The starting design was a 91-residue minibinder, modelled with its second and third helices lying against a FixJ family two-component response regulator from Burkholderiaceae.

Target sequence: MAIVYLVDDDALIRRSLAGLLKSAGHTATCFESGEAFLASETVAQACCILLDLKLGGMNGLDVQRALIERGTAIPVIFISSHGEEEVVDKALRQGAIAFFHKPFSVDRILALIDEIGTRQRSAASPS

Starting design: SEEEREEIIRKFIKLLEKLIEVTDDEEDRELAKKLLKKIIKFLEAEGLSKEERREIYERLRWEFFLFAYAYALENGEFDEIAEFLEEFENQ

Predicted complex (target, then binder):
Amino acid sequence: MAIVYLVDDDALIRRSLAGLLKSAGHTATCFESGEAFLASETVAQACCILLDLKLGGMNGLDVQRALIERGTAIPVIFISSHGEEEVVDKALRQGAIAFFHKPFSVDRILALIDEIGTRQRSAASPS
Amino acid sequence: SEEEREEIIRKFIKLLEKLIEVTDDEEDRELAKKLLKKIIKFLEAEGLSKEERREIYERLRWEFFLFAYAYALENGEFDEIAEFLEEFENQ
């Protein structure tokens, strides 16, 4: 089980992904904008953040930059309808662990979230 | 083929119209209406290249599948969506 934060301004995507995450045994907290997300004080509880690149206000790269300035270590996974190679490269160089273009496979995102959760539990008890 | 894609799109319309009619959740109803409008706009669109039409179709198909599957898991008993999802998975 993982706590996942989802930032996407598309209500269908937010509602649908939150439902799918819940059915997979995760908890999803959703935000419709980068500003609303950054105003939240509970980011440190998340296993990872699903972050849309194209948001109506702050774009996803701006949000990622703000997280870096805060010293947030929580993994960022981008999702986007668009993402030229240069933009994808920038997101990854800034520390995102993955970038998924819409349409994307829900199974692949769920598998990645499970992998992150496993690594975090293993890192908490290294041998 | 384009004909097969249009046949599938018409099934999306039928299922969305039914969901709009029966759901008790106003947010789901509004989202289904919004997706239905996107699909109708796609069917009425002119001047799109074959590649542009395929890309839009794949995006609409993905949005429909994502929404319908999430709805079915949360509500459990919309048999028409469950039957369609089984057909879709067998393609």

The binder's D25, E27 and D28 formed salt bridges with the target's R15, while its L31, L35 and F67 gathered around the target's L12. Along helix 3, L66, Y69 and A70 covered the target's S16 and L20. The binder's W62 lay against the target's I13, K102, P103 and F104, hydrogen-bonding to the F104 backbone. Every structure and binding change here was computed, and none was checked by experiment.

Each mutant was built on the best design so far, the incumbent, and compared with it. Once D28S, W62M and L73N were made, the predicted interaction was severely undermined, leaving no reliable pose. The binder had given up a salt bridge to the target's R15, the tryptophan's broad ring and a light touch on the target's L20 and S23. Any of these losses could have contributed.

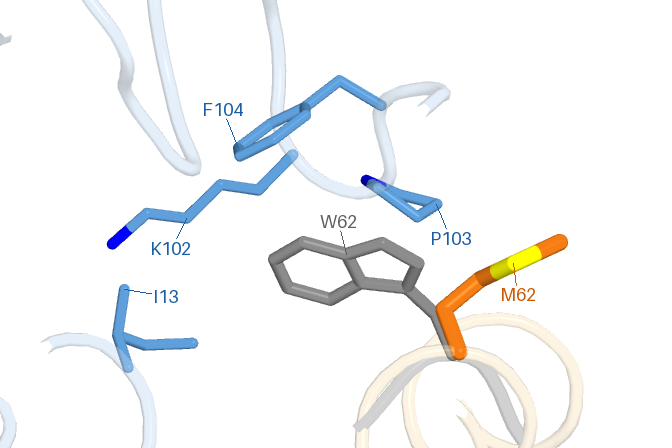
W62M laid onto the earlier pose by the target's I13, K102, P103 and F104, with the old side chain gray, the new one orange and target residues blue. Throughout, dashed lines are the polar contacts of just the one model drawn; some don't hold up in repeat predictions, and the text doesn't count them.

The E27K, L31F, W62Y mutant's predicted grip was far looser, again without a dependable pose. Lysine put a positive charge where glutamate had paired with the target's R15, phenylalanine added bulk by the target's L12, and tyrosine may have been a poor substitute for the larger tryptophan.

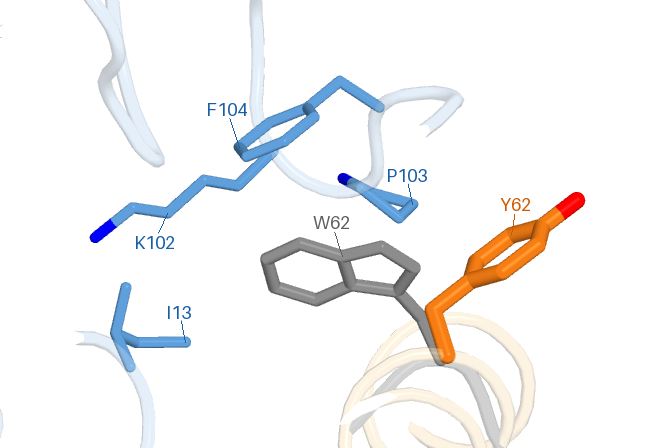
W62Y superimposed on the earlier pose, with the target's I13, K102, P103 and F104.

Following L31M alone, predicted binding was sharply reduced, and the binder could not be confidently placed. Leucine in helix 2 had nestled against the target's A11, L12 and R15. Methionine is also hydrophobic, but longer and unbranched, so shape probably mattered here.

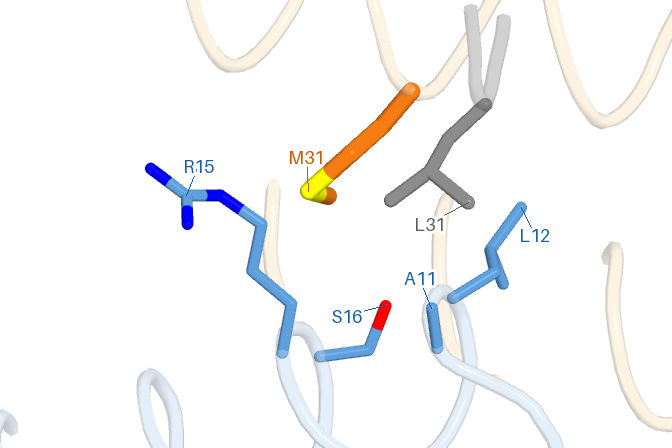
L31M beside the target's A11, L12, R15 and S16.

In simulations, the R59M mutant was predicted to bind more favorably, and it became the incumbent. Arginine in helix 3 had only grazed the target's K102, whereas methionine packed against it. The mutation plausibly removed repulsion between positive charges while giving the lysine's hydrocarbon stem a nonpolar partner.

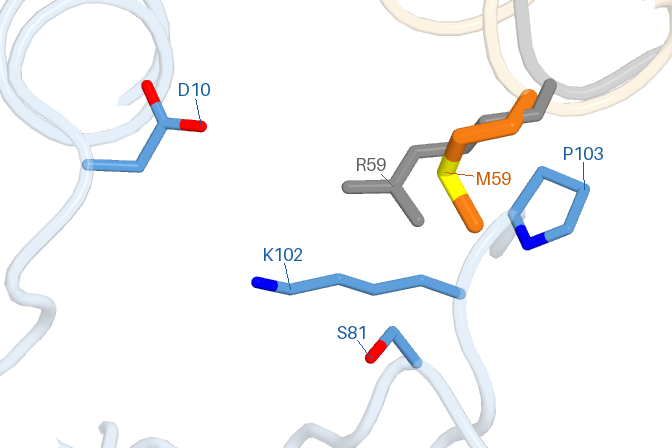
R59M with the target's D10, S81, K102 and P103.

The bottom line on E74H was poorer predicted binding. Glutamate in helix 3 had brushed the target's G19, and histidine made no lasting contact. That small difference explained little, though losing a negative charge in the neighborhood of the target's R15 may have mattered.

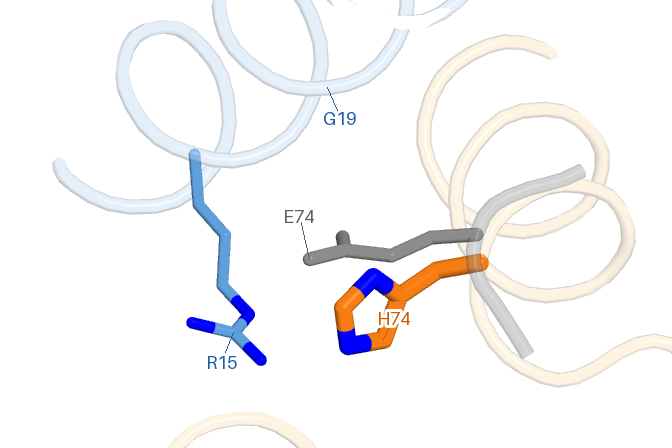
E74H near the target's R15 and G19.

With M59K, W62V and E63L made together, the modelled interaction was badly weakened and no credible pose remained. Lysine restored a positive charge beside the target's K102, and valine lacked the tryptophan's reach and hydrogen-bond donor. Any benefit from removing the binder's E63, which sat near the target's similarly charged D10, was hidden.

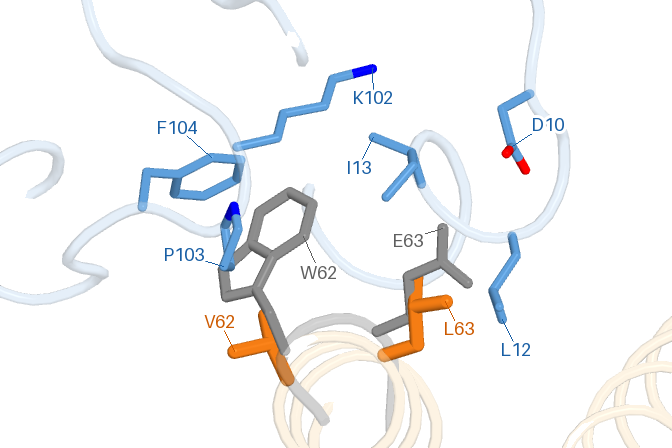
W62V and E63L with the target's D10, L12, I13, K102, P103 and F104.

The Y69R mutant's computed grip was tighter, and it took over as incumbent. Tyrosine in helix 3 had by then been making only glancing contact with the target's L20. Arginine packed on that leucine and formed a salt bridge with the target's D107, apparently putting both its long stem and its charged tip to use.

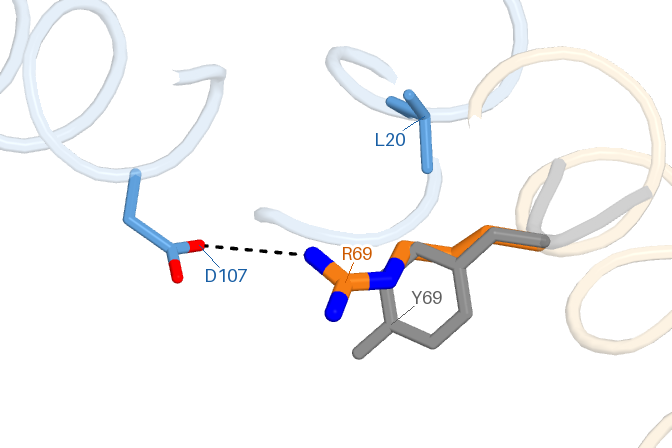
Y69R with the target's L20 and D107.

After E17R, predicted binding was essentially unaltered, and the incumbent stayed. Neither side chain at this helix 1 position kept contact with the target, which probably explained why reversing the charge mattered so little.

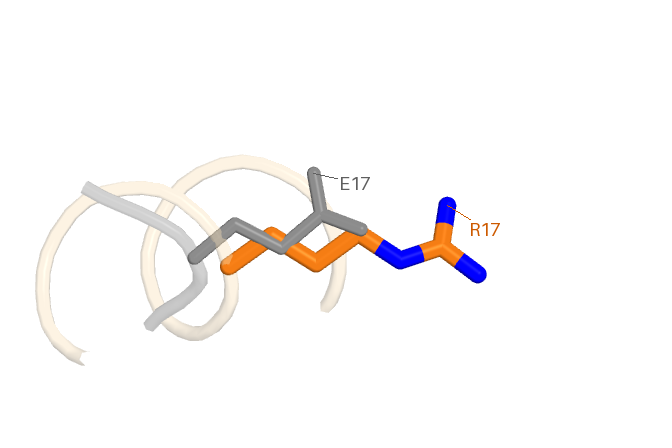
E17R, with no target residue close enough to draw.

In simulations, the E27Y, L31W, W62R mutant was predicted to bind far less favorably, with no trustworthy pose. It removed an acid near the target's R15, put a large ring by the target's L12 and brought a positive charge toward the target's K102. Each was a plausible liability, but their effects could not be separated.

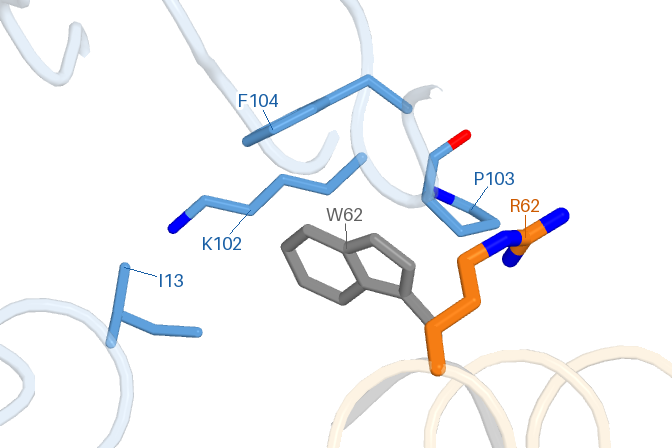
W62R laid onto the earlier pose beside the target's I13, K102, P103 and F104.

For F67M, the verdict was poorer predicted binding. Both side chains packed on the target's L12 from helix 3, so the contacts alone did not explain the loss. A flat, rigid ring may have covered that leucine better than a flexible chain.

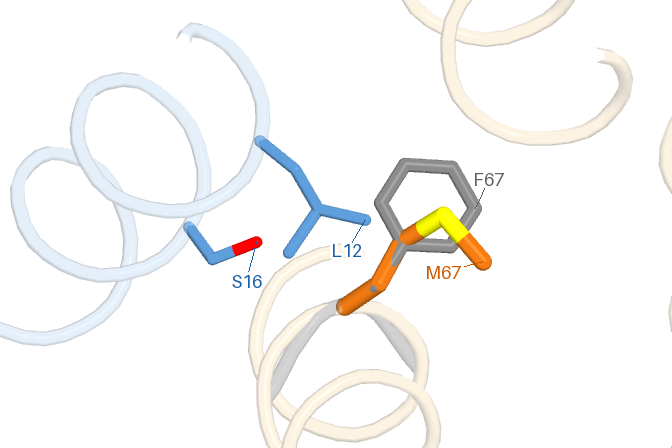
F67M beside the target's L12 and S16.

Once E58D, M59K and W62I were introduced, the predicted interaction was greatly undermined, and no convincing pose emerged. The binder's E58 had made no stable contact, so suspicion fell on the lysine placed by the target's K102 and on the missing tryptophan, whose hydrogen bond isoleucine could not supply.

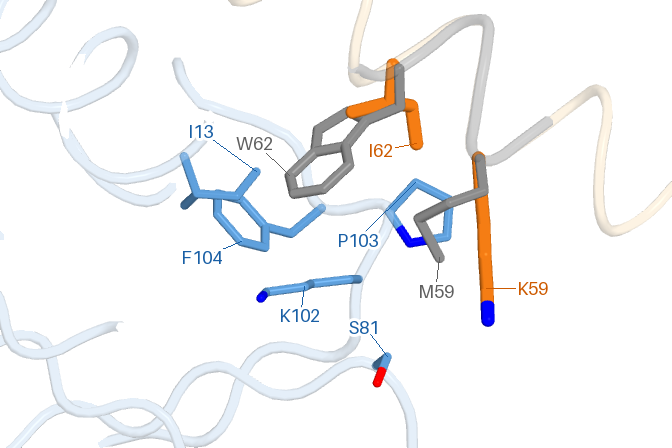
W62I and M59K superimposed on the earlier pose, with the target's I13, S81, K102, P103 and F104.

The E3P, L31I, E80Y mutant's modelled grip was tighter, and all three mutations were carried forward. Binder positions 3 and 80, in helices 1 and 4, had no sustained target contact before or after. Isoleucine kept leucine's contacts with the target's A11, L12 and R15, and the binder's F67 now also packed on R15. A subtly better fit around position 31 was plausible, but no mutant isolated it.

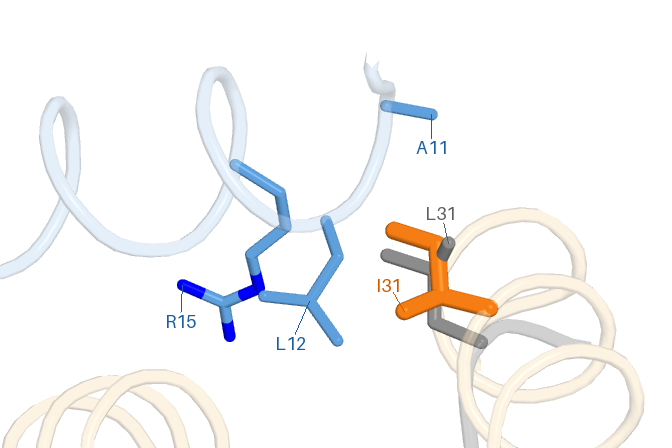
L31I against the target's A11, L12 and R15.

Following F84E, predicted binding was about the same, and the mutation was not kept. Exchanging a ring for an acid was chemically drastic, but this helix 4 position engaged the target in neither form.

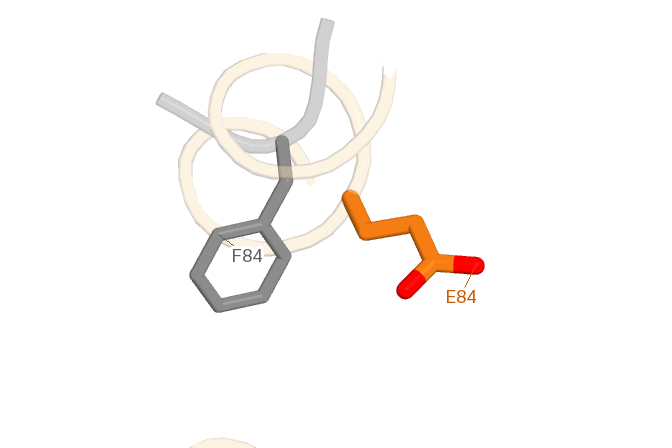
F84E, with no target residue near enough to show.

In simulations, the L73F mutant was predicted to bind about as favorably as the incumbent, which remained in place. Leucine in helix 3 had packed on the target's S23, and phenylalanine reached its K22 as well. Meanwhile the target's R15 gained salt bridges with the binder's D25 and E27 but lost its bridge to E74 and its packing with F67. The gains and losses seemed to cancel.

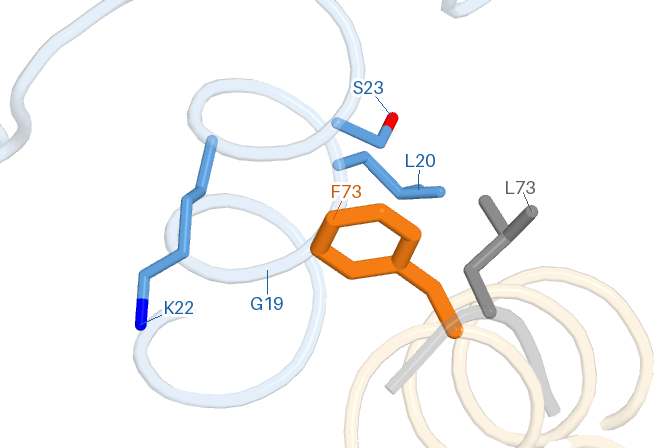
L73F with the target's G19, L20, K22 and S23.

F67I came down to poorer predicted binding. Isoleucine retained the contacts with the target's L12 and R15 and even added S16, so touching more residues was not enough. As with methionine, the likely shortcoming was the absence of the aromatic ring.

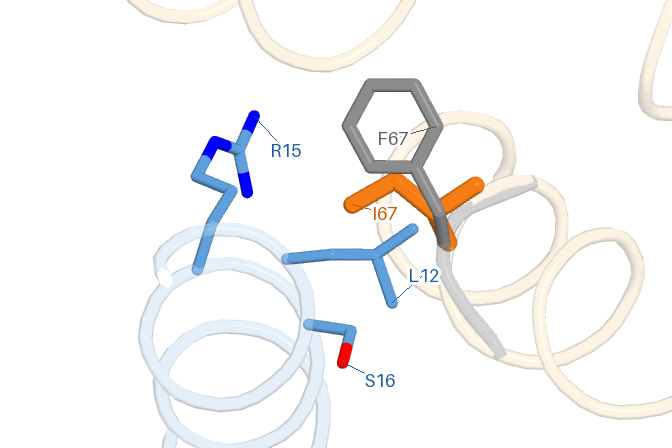
F67I beside the target's L12, R15 and S16.

Once D28Q, L66H and R69K were made, the predicted interaction was heavily undermined. Glutamine lost the salt bridge to the target's R15. Histidine hydrogen-bonded to the target's S16 but gave up leucine's packing on L20, while the shorter lysine scarcely met that L20 and missed the target's D107. Elsewhere, the binder's L35, F67 and A70 each lost a packing contact. New bridges from its D25 and E27 to the target's R15, and packing of its L73 on the target's L20, evidently did not compensate.

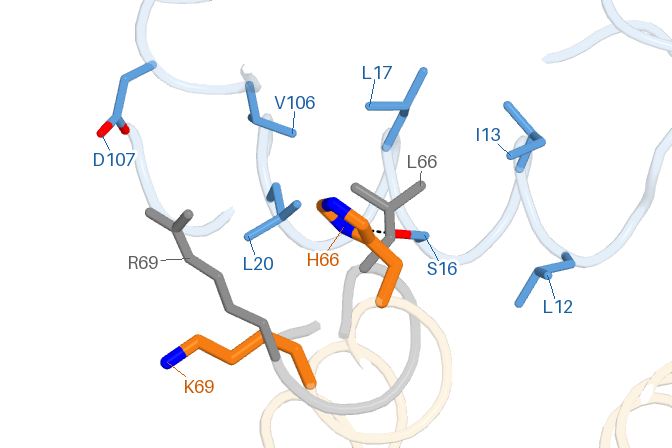
L66H and R69K with the target's L12, I13, S16, L17, L20, V106 and D107.

The best design overall carried E3P, L31I, R59M, Y69R and E80Y. It was predicted to bind far better than the start, with a confidently modelled interface.

Final design: SEPEREEIIRKFIKLLEKLIEVTDDEEDREIAKKLLKKIIKFLEAEGLSKEERREIYEMLRWEFFLFARAYALENGEFDYIAEFLEEFENQ

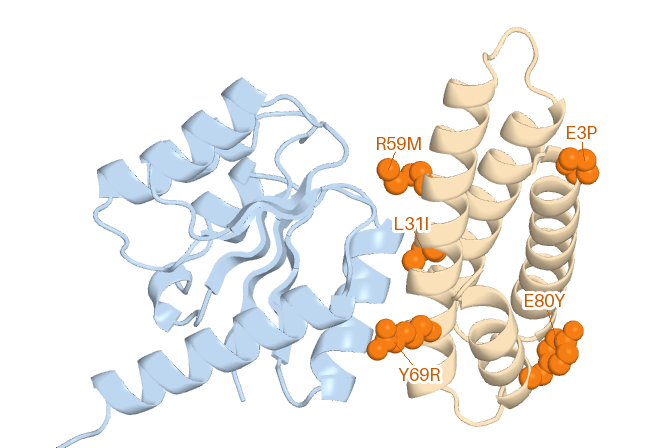
The final complex, with the target pale blue, the binder pale orange and side chains that differ from the start as orange spheres.

Taken together, the predictions favored a close-fitting hydrophobic face with well-placed charges. Around the target's L12, they favored isoleucine or leucine at binder position 31 and phenylalanine at 67, alongside L35. The binder's L66 and A70 covered the target's S16 and L20, and acids at 28 and 74 paired with the target's R15. Nonpolar methionine at 59 suited the target's K102, while arginine at 69 spanned the target's L20 and D107. Tryptophan at 62 looked central, since every mutant lacking it fared far worse, although it was never changed alone.

The predictions argued against methionine at 31, methionine or isoleucine at 67, histidine at 74 and a positive charge facing the target's K102. Larger rings at 31, and polar replacements at 28 and 66, were also disfavored, though only in combination with other mutations.